Client: The site on this target asks for several things at once. Greasy and aromatic side chains sit beside both acidic and basic ones, and stretches of backbone lie open to hydrogen bonds. A binder must cover the oily parts without stranding a charge. The target is the (2Fe-2S) ferredoxin domain-containing protein from Bacillota, and the binder is a nanobody. Both are numbered sequentially along the chains shown.
Target: MVTVQICVGSSCYLRGAPRIIDKLQELVADHGLSNRLILKGSFCLEQCTKGGVTLFINDDLLTGVRYEDIPELFASKILPAVKDVSG
Starting binder: QVQLQESGGGLVQAGGSLRLSCAASAALSSFKYHGWYRQAPGKERAAAAAAEKGLEVDAADSVKGRFTISRDNAKNTVYLQMNSLKPEDTAVYYCAAIREDDYERMYWGQGTQVTVSS
How does the starting design meet the site?

Consultant: Keep in mind that the structures and the binding effects here come from calculation, and no experiment has tested them. In the model, binder Lys32 pairs with target Asp22, and binder Tyr33 rests on target Val8 and Tyr13. Binder Leu55 covers target Ile21, Leu39 and Lys40, while Ile98 and Met106 in CDR3 meet the helix around target Tyr13 and Leu14. One flaw is visible: binder Glu52 sits near target Asp22, like charge against like.

Client: Take K32R in CDR1 with E104D in CDR3. How does this variant compare with the start in affinity for the target?

Consultant: It is predicted to outperform the start, and both changes carry forward. Lys32 touches target Pro18 and forms a salt bridge with Asp22. Arg32 keeps both and adds hydrogen bonds to Tyr13 and to the backbone of Pro18, plausibly because arginine has more hydrogen-bonding groups. Residue 104 stays at the margin near target Leu14 and Arg19. Binder Tyr103 loses its contact with Arg19 and its hydrogen bond to Asp22, so the gain has a cost, and the two changes cannot be separated.

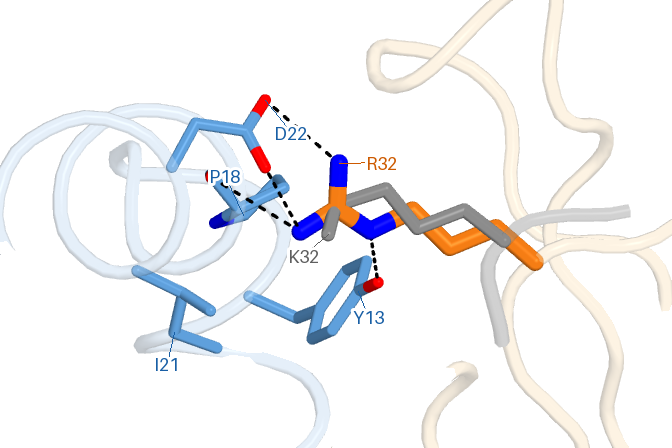
K32R in close-up, with the old side chain in gray, the new one in orange and target residues Tyr13, Pro18, Ile21 and Asp22 in blue. The close-ups each come from a single predicted structure, whose polar contacts are dashed; a bond that most other predictions lack is treated as absent in the text.

Client: On that lead, consider R32H, E52F in CDR2 and M106L in CDR3. Does the binder attach better than before?

Consultant: No, it is predicted to attach far less well, and the current lead stays. Arg32 holds Asp22, Glu52 hydrogen-bonds to target Tyr13 and touches Ile21, and Met106 covers Ser10 and Leu14. The model gives no trustworthy placement for the variant, so its new contacts can't be read. One likely factor is that phenylalanine cannot replace Glu52's hydrogen bond, but three changes came together.

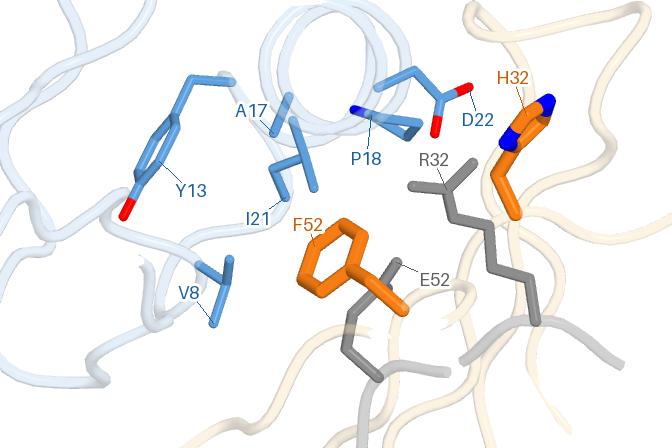
R32H and E52F in close-up, with target residues Val8, Tyr13, Ala17, Pro18, Ile21 and Asp22.

Client: Keep R32H and E52F, but pair them with V57I in CDR2 instead. Does this set tend to improve or spoil binding?

Consultant: It is expected to spoil it, again by a wide margin, so the lead is unchanged. Val57 lies against target Val8, Gly41 and Phe43. Once more the variant's pose is too uncertain to interpret. R32H and E52F are common to both failures, which makes that pair suspect, perhaps because histidine is a weaker positive partner for Asp22. V57I itself remains unjudged.

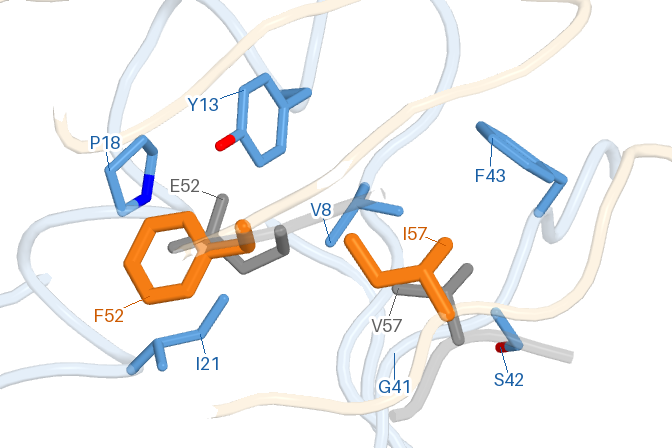
V57I and E52F in close-up, with target residues Val8, Tyr13, Pro18, Ile21, Gly41, Ser42 and Phe43.

Client: Now A50L and L55I in CDR2, with I98Y in CDR3. Should this variant be considered a downgrade?

Consultant: Yes, a large downgrade by prediction, and it is set aside. In the lead, Ala50 touches target Phe43, Leu55 covers Ile21, Leu39 and Lys40, and Ile98 meets Tyr13. No reliable pose exists for the replacements. Two of them add bulk, which may crowd the interface, but this set alone cannot say which change does the harm.

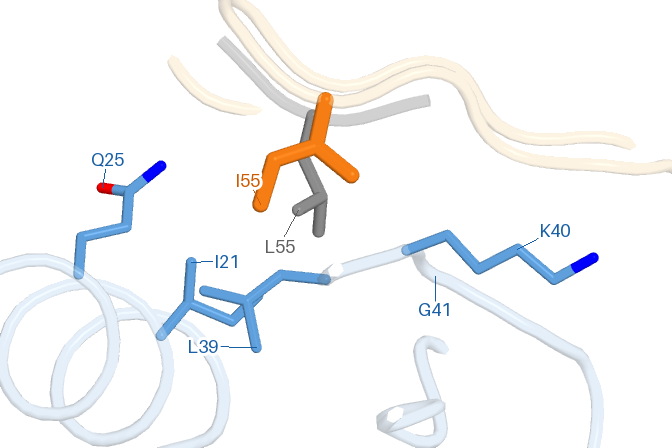
L55I in close-up, with target residues Ile21, Gln25, Leu39, Lys40 and Gly41.

Client: What about L55I by itself, compared with the running best?

Consultant: It is predicted to match the current lead closely, so the lead keeps Leu55. Ile55 makes the same contacts with target Ile21, Leu39 and Lys40, as one might expect of two hydrocarbon side chains of equal size. That shifts suspicion for the previous failure towards A50L, I98Y or the combination.

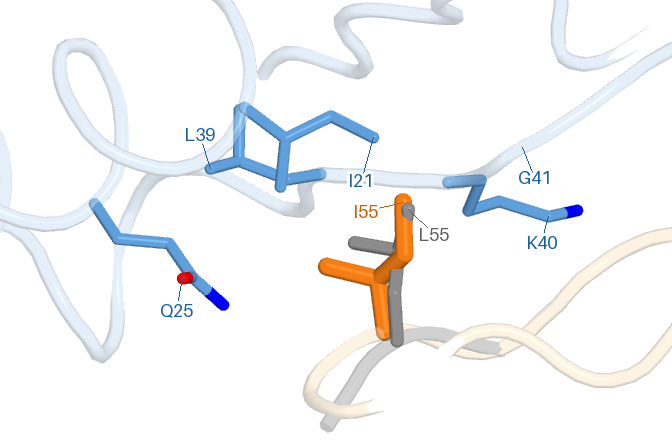
L55I alone in close-up, with target residues Ile21, Gln25, Leu39, Lys40 and Gly41.

Client: Combine L55I with E52D and with Y103W in CDR3. Does the binder attach better than before?

Consultant: Yes, it is predicted to attach better, and all three changes join the lead. Asp52 keeps the hydrogen bond to target Tyr13 but gives up Ile21. Ile55 now also reaches Gly41, and Trp103 touches Arg19 as well as Pro18. Arg32 loses its hydrogen bond to the backbone of Pro18. Tryptophan's larger aromatic surface may help. Since L55I alone is neutral, the gain probably involves E52D, Y103W or the combination.

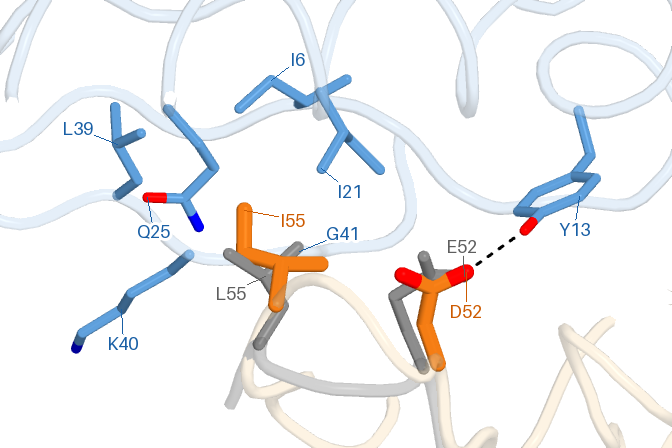
L55I and E52D in close-up, with target residues Ile6, Tyr13, Ile21, Gln25, Leu39, Lys40 and Gly41.

Client: I98V is a single change in CDR3. Does it tend to improve or spoil binding?

Consultant: It is predicted to improve it, and Val98 enters the lead. Both Ile98 and Val98 touch target Tyr13, but with valine in place binder Met106 also reaches Tyr13. The smaller side chain may leave room for that. As nothing else changes, the predicted gain belongs to this substitution.

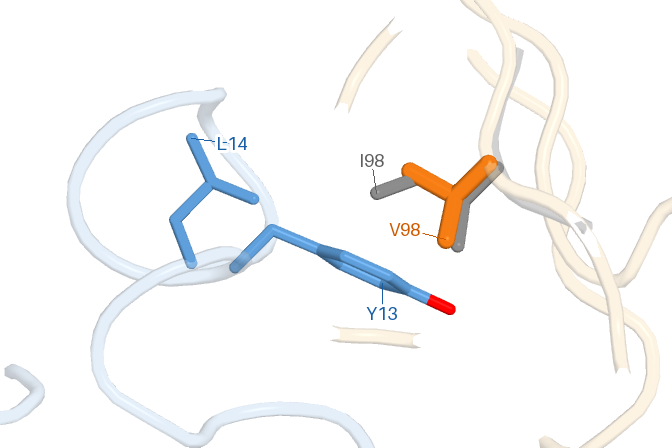
I98V in close-up, with target residues Tyr13 and Leu14.

Client: Then V98Y, together with A59E in CDR2. Is this a downgrade from the running best?

Consultant: Yes, a large one in the predictions, so Val98 and Ala59 stay. Tyr98 actually gains contacts, reaching target Leu14 and Pro18 besides Tyr13. Meanwhile Trp103 loses both Pro18 and Arg19, Asp52 keeps only its hydrogen bond to Tyr13, and binder Glu100 comes near Asp22, a like charge. Tyrosine's bulk may displace its neighbours. Residue 59 stays on the fringe near Phe43 either way, though A59E cannot be cleared.

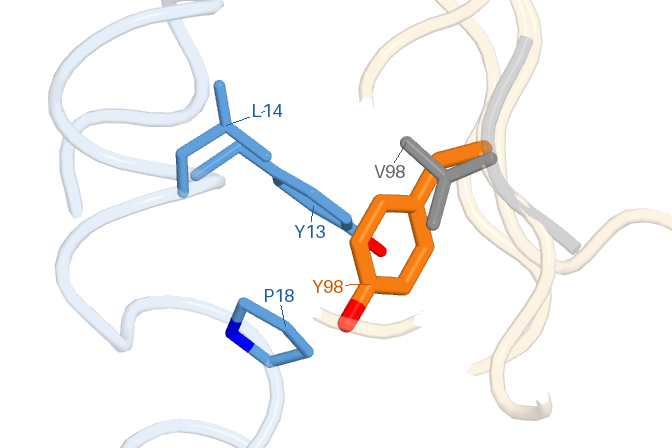
V98Y in close-up, with target residues Tyr13, Leu14 and Pro18.

Client: Consider Y33L in CDR1, D52E in CDR2 and R105G in CDR3. How does that variant compare in affinity?

Consultant: It is predicted to fall far short of the current lead, which stands. The side chain of Tyr33 hydrogen-bonds to the backbone of target Val8 and covers Val8 and Tyr13. Leu33 keeps only Tyr13, and it has no polar group to replace that bond. Glu52 regains Ile21 and Arg32 regains the backbone of Pro18, yet Tyr37 loses its bond to the backbone of Ser10, Ile55 loses Gly41 and Met106 loses Tyr13. Residue 105 is peripheral before and after, and the blame remains shared.

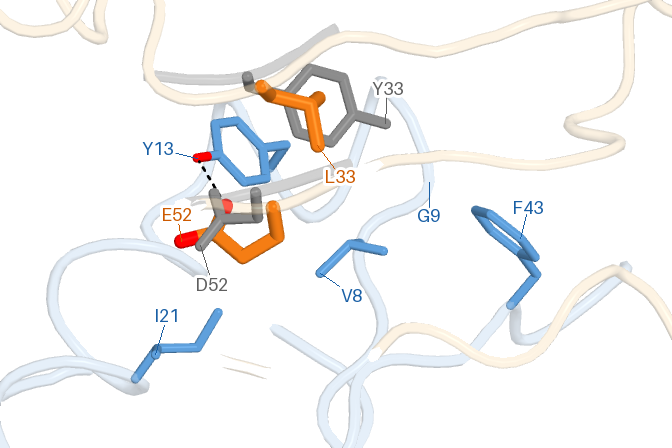
Y33L and D52E in close-up, with target residues Val8, Gly9, Tyr13, Ile21 and Phe43.

Client: Y33L again, this time with D104E in CDR3. Does the binder attach better?

Consultant: No, it is predicted to attach less well, though the drop is smaller than the last one. The lead is kept. Leu33 again loses Val8 entirely, and Tyr37 again loses the backbone of Ser10. Residue 104 holds its salt bridge with target Arg19 as either acid, so the loss of tyrosine's polar group at 33 looks the likelier cause.

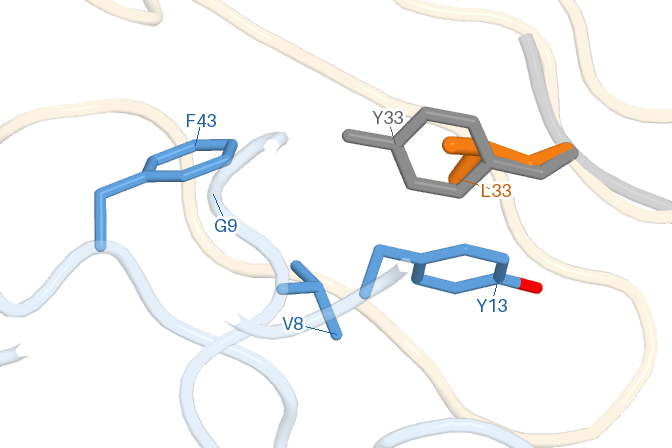
Y33L in close-up, with target residues Val8, Gly9, Tyr13 and Phe43.

Client: And Y33R with A50L and D58E, the last two in CDR2. Improve or spoil?

Consultant: It is expected to spoil binding badly, leaving the lead as it is. Besides Tyr33's contacts, this variant alters Ala50, which touches target Phe43, and Asp58, which forms a salt bridge with Lys40 and a backbone pairing with Gly41. The modelled pose is not dependable. Arginine lacks tyrosine's aromatic ring, a possible factor, but no single change can be blamed.

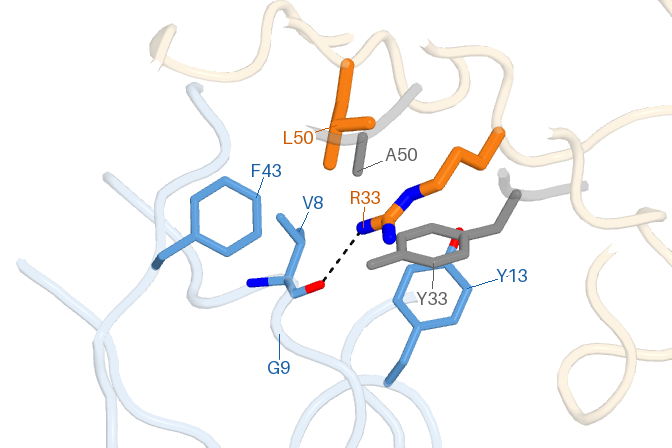
Y33R and A50L in close-up, with target residues Val8, Gly9, Tyr13 and Phe43.

Client: E56K reverses a charge in CDR2. Is it a downgrade?

Consultant: No, essentially a lateral move by prediction, and the lead retains Glu56. Residue 56 bonds to target Gly41 backbone to backbone, and that link survives. Because the side chain takes no part in it, its charge probably matters little here.

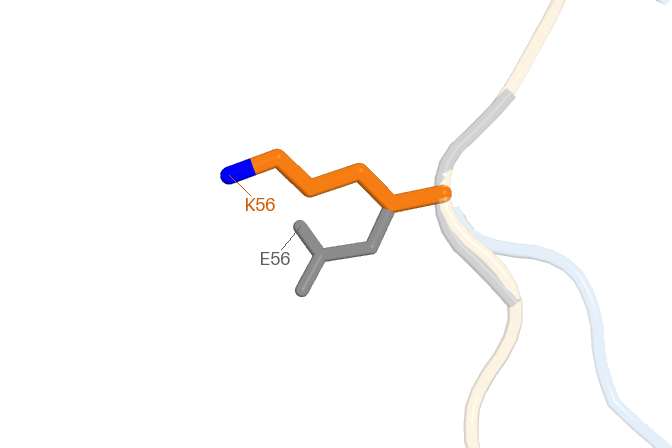
E56K in close-up, where no target residue lies close enough to be drawn.

Client: How does E56R with D58S compare with the running best?

Consultant: It is predicted to match it closely, so neither change is adopted. Both residues keep their backbone bonds to target Gly41. Ser58, being uncharged, loses the salt bridge with Lys40. Either that bridge contributes little, or Arg56 offsets its loss; the contacts do not settle which.

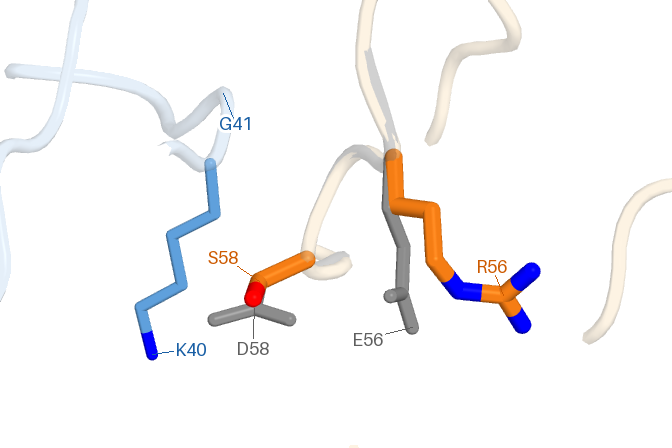
D58S and E56R in close-up, with target residues Lys40 and Gly41.

Client: Take R32V in CDR1 with M106Q in CDR3. Does the binder attach better than before?

Consultant: No, far less well according to the predictions, and the lead holds. Arg32 bonds to target Tyr13, touches Pro18 and pairs with Asp22; Val32 only grazes Tyr13. Gln106 keeps Leu14 but loses Ser10 and Tyr13. An uncharged valine leaves Asp22 without its partner, a probable part of the loss, though M106Q may share it.

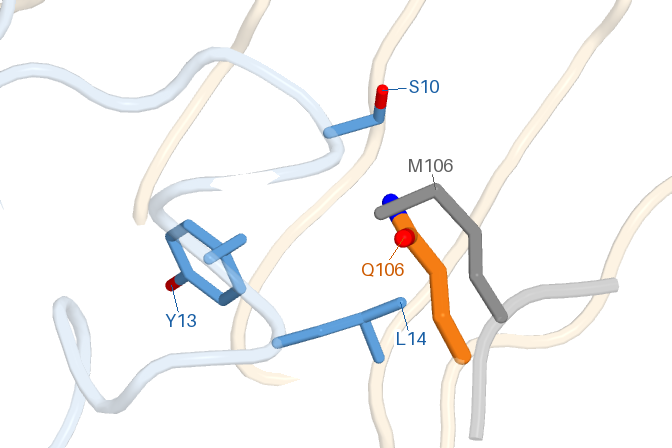
M106Q in close-up, with target residues Ser10, Tyr13 and Leu14.

Client: V57A and A59T both fall in CDR2. Do they improve or spoil binding?

Consultant: They are predicted to spoil it, plainly though not drastically, so the lead is unchanged. Val57 covers target Val8, Gly41 and Phe43, whereas Ala57 holds no lasting contact, presumably because it is too small. Thr59 remains marginal near Phe43. Nearby, Glu56 and Asp58 lose their backbone bonds to Gly41, and Asp58 trades its Lys40 salt bridge for contacts with Gly41, Ser42 and Phe43.

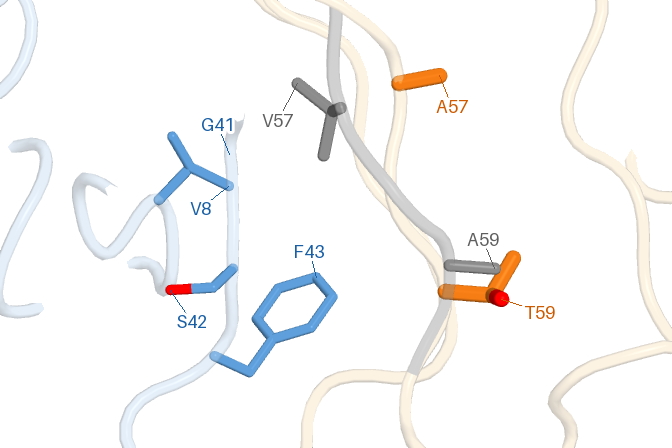
V57A and A59T in close-up, with target residues Val8, Gly41, Ser42 and Phe43.

Client: I55Q is a single change in CDR2. Should it be considered a downgrade?

Consultant: Yes, a severe one by prediction, and Ile55 stays. Ile55 covers target Ile21, Leu39, Lys40 and Gly41. The variant has no trustworthy pose, so its lost contacts cannot be listed, but a polar amide is a poor match for the oily Ile21 and Leu39. Here the predicted harm belongs to one substitution.

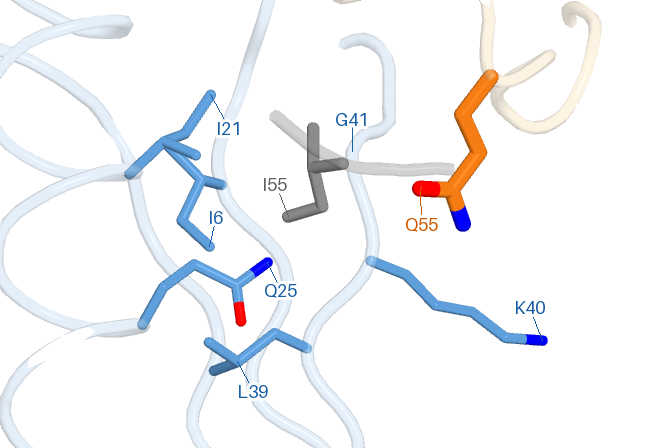
I55Q laid onto the earlier design's pose, with target residues Ile6, Ile21, Gln25, Leu39, Lys40 and Gly41.

Client: Which design is best overall, then?

Consultant: It is the lead that emerged with I98V. It carries K32R, E52D, L55I, I98V, Y103W and E104D, and is predicted to bind far better than the start, with a confidently modelled interface.
Final binder: QVQLQESGGGLVQAGGSLRLSCAASAALSSFRYHGWYRQAPGKERAAAAAADKGIEVDAADSVKGRFTISRDNAKNTVYLQMNSLKPEDTAVYYCAAVREDDWDRMYWGQGTQVTVSS

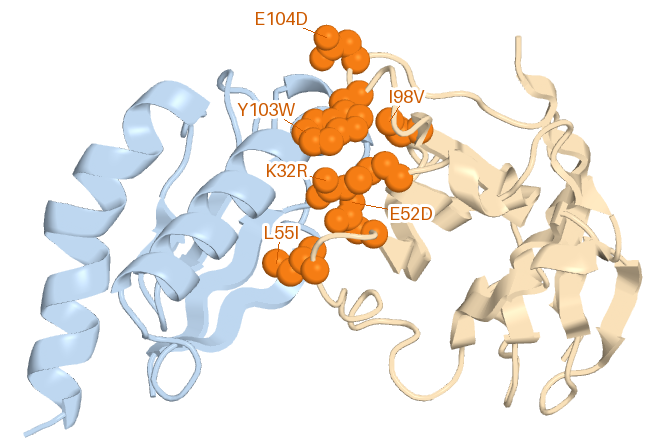
The whole final complex, with the target in pale blue, the binder in pale orange and the side chains that differ from the start as orange spheres.

Client: So what does this target want from a binder?

Consultant: The clearest preferences come from single changes. Position 55 favors a hydrocarbon side chain, leucine or isoleucine, against target Ile21 and Leu39, and glutamine should be avoided. Position 98 favors compact valine over isoleucine beside Tyr13; tyrosine appears only in sets that fare far worse.

The rest rests on combined changes. The predictions favor arginine at 32, facing Asp22 and Tyr13, over histidine or valine. They favor tyrosine at 33, since every set that removes it does worse. Position 52 suits a short acid that bonds to Tyr13, and phenylalanine looks risky. Tryptophan at 103 is promising beside Pro18 and Arg19, and valine at 57 appears to fill its place better than alanine. Leucine at 50, and changes to Met106, occur only in sets that fail badly, so caution is sensible there.

Position 56 appears free to vary, as its backbone does the work. Position 58 tolerates serine alongside E56R, while glutamate there is unresolved. Overall, the predictions favor matching charge to Asp22, keeping oily contacts oily, and not adding bulk where the fit is already close.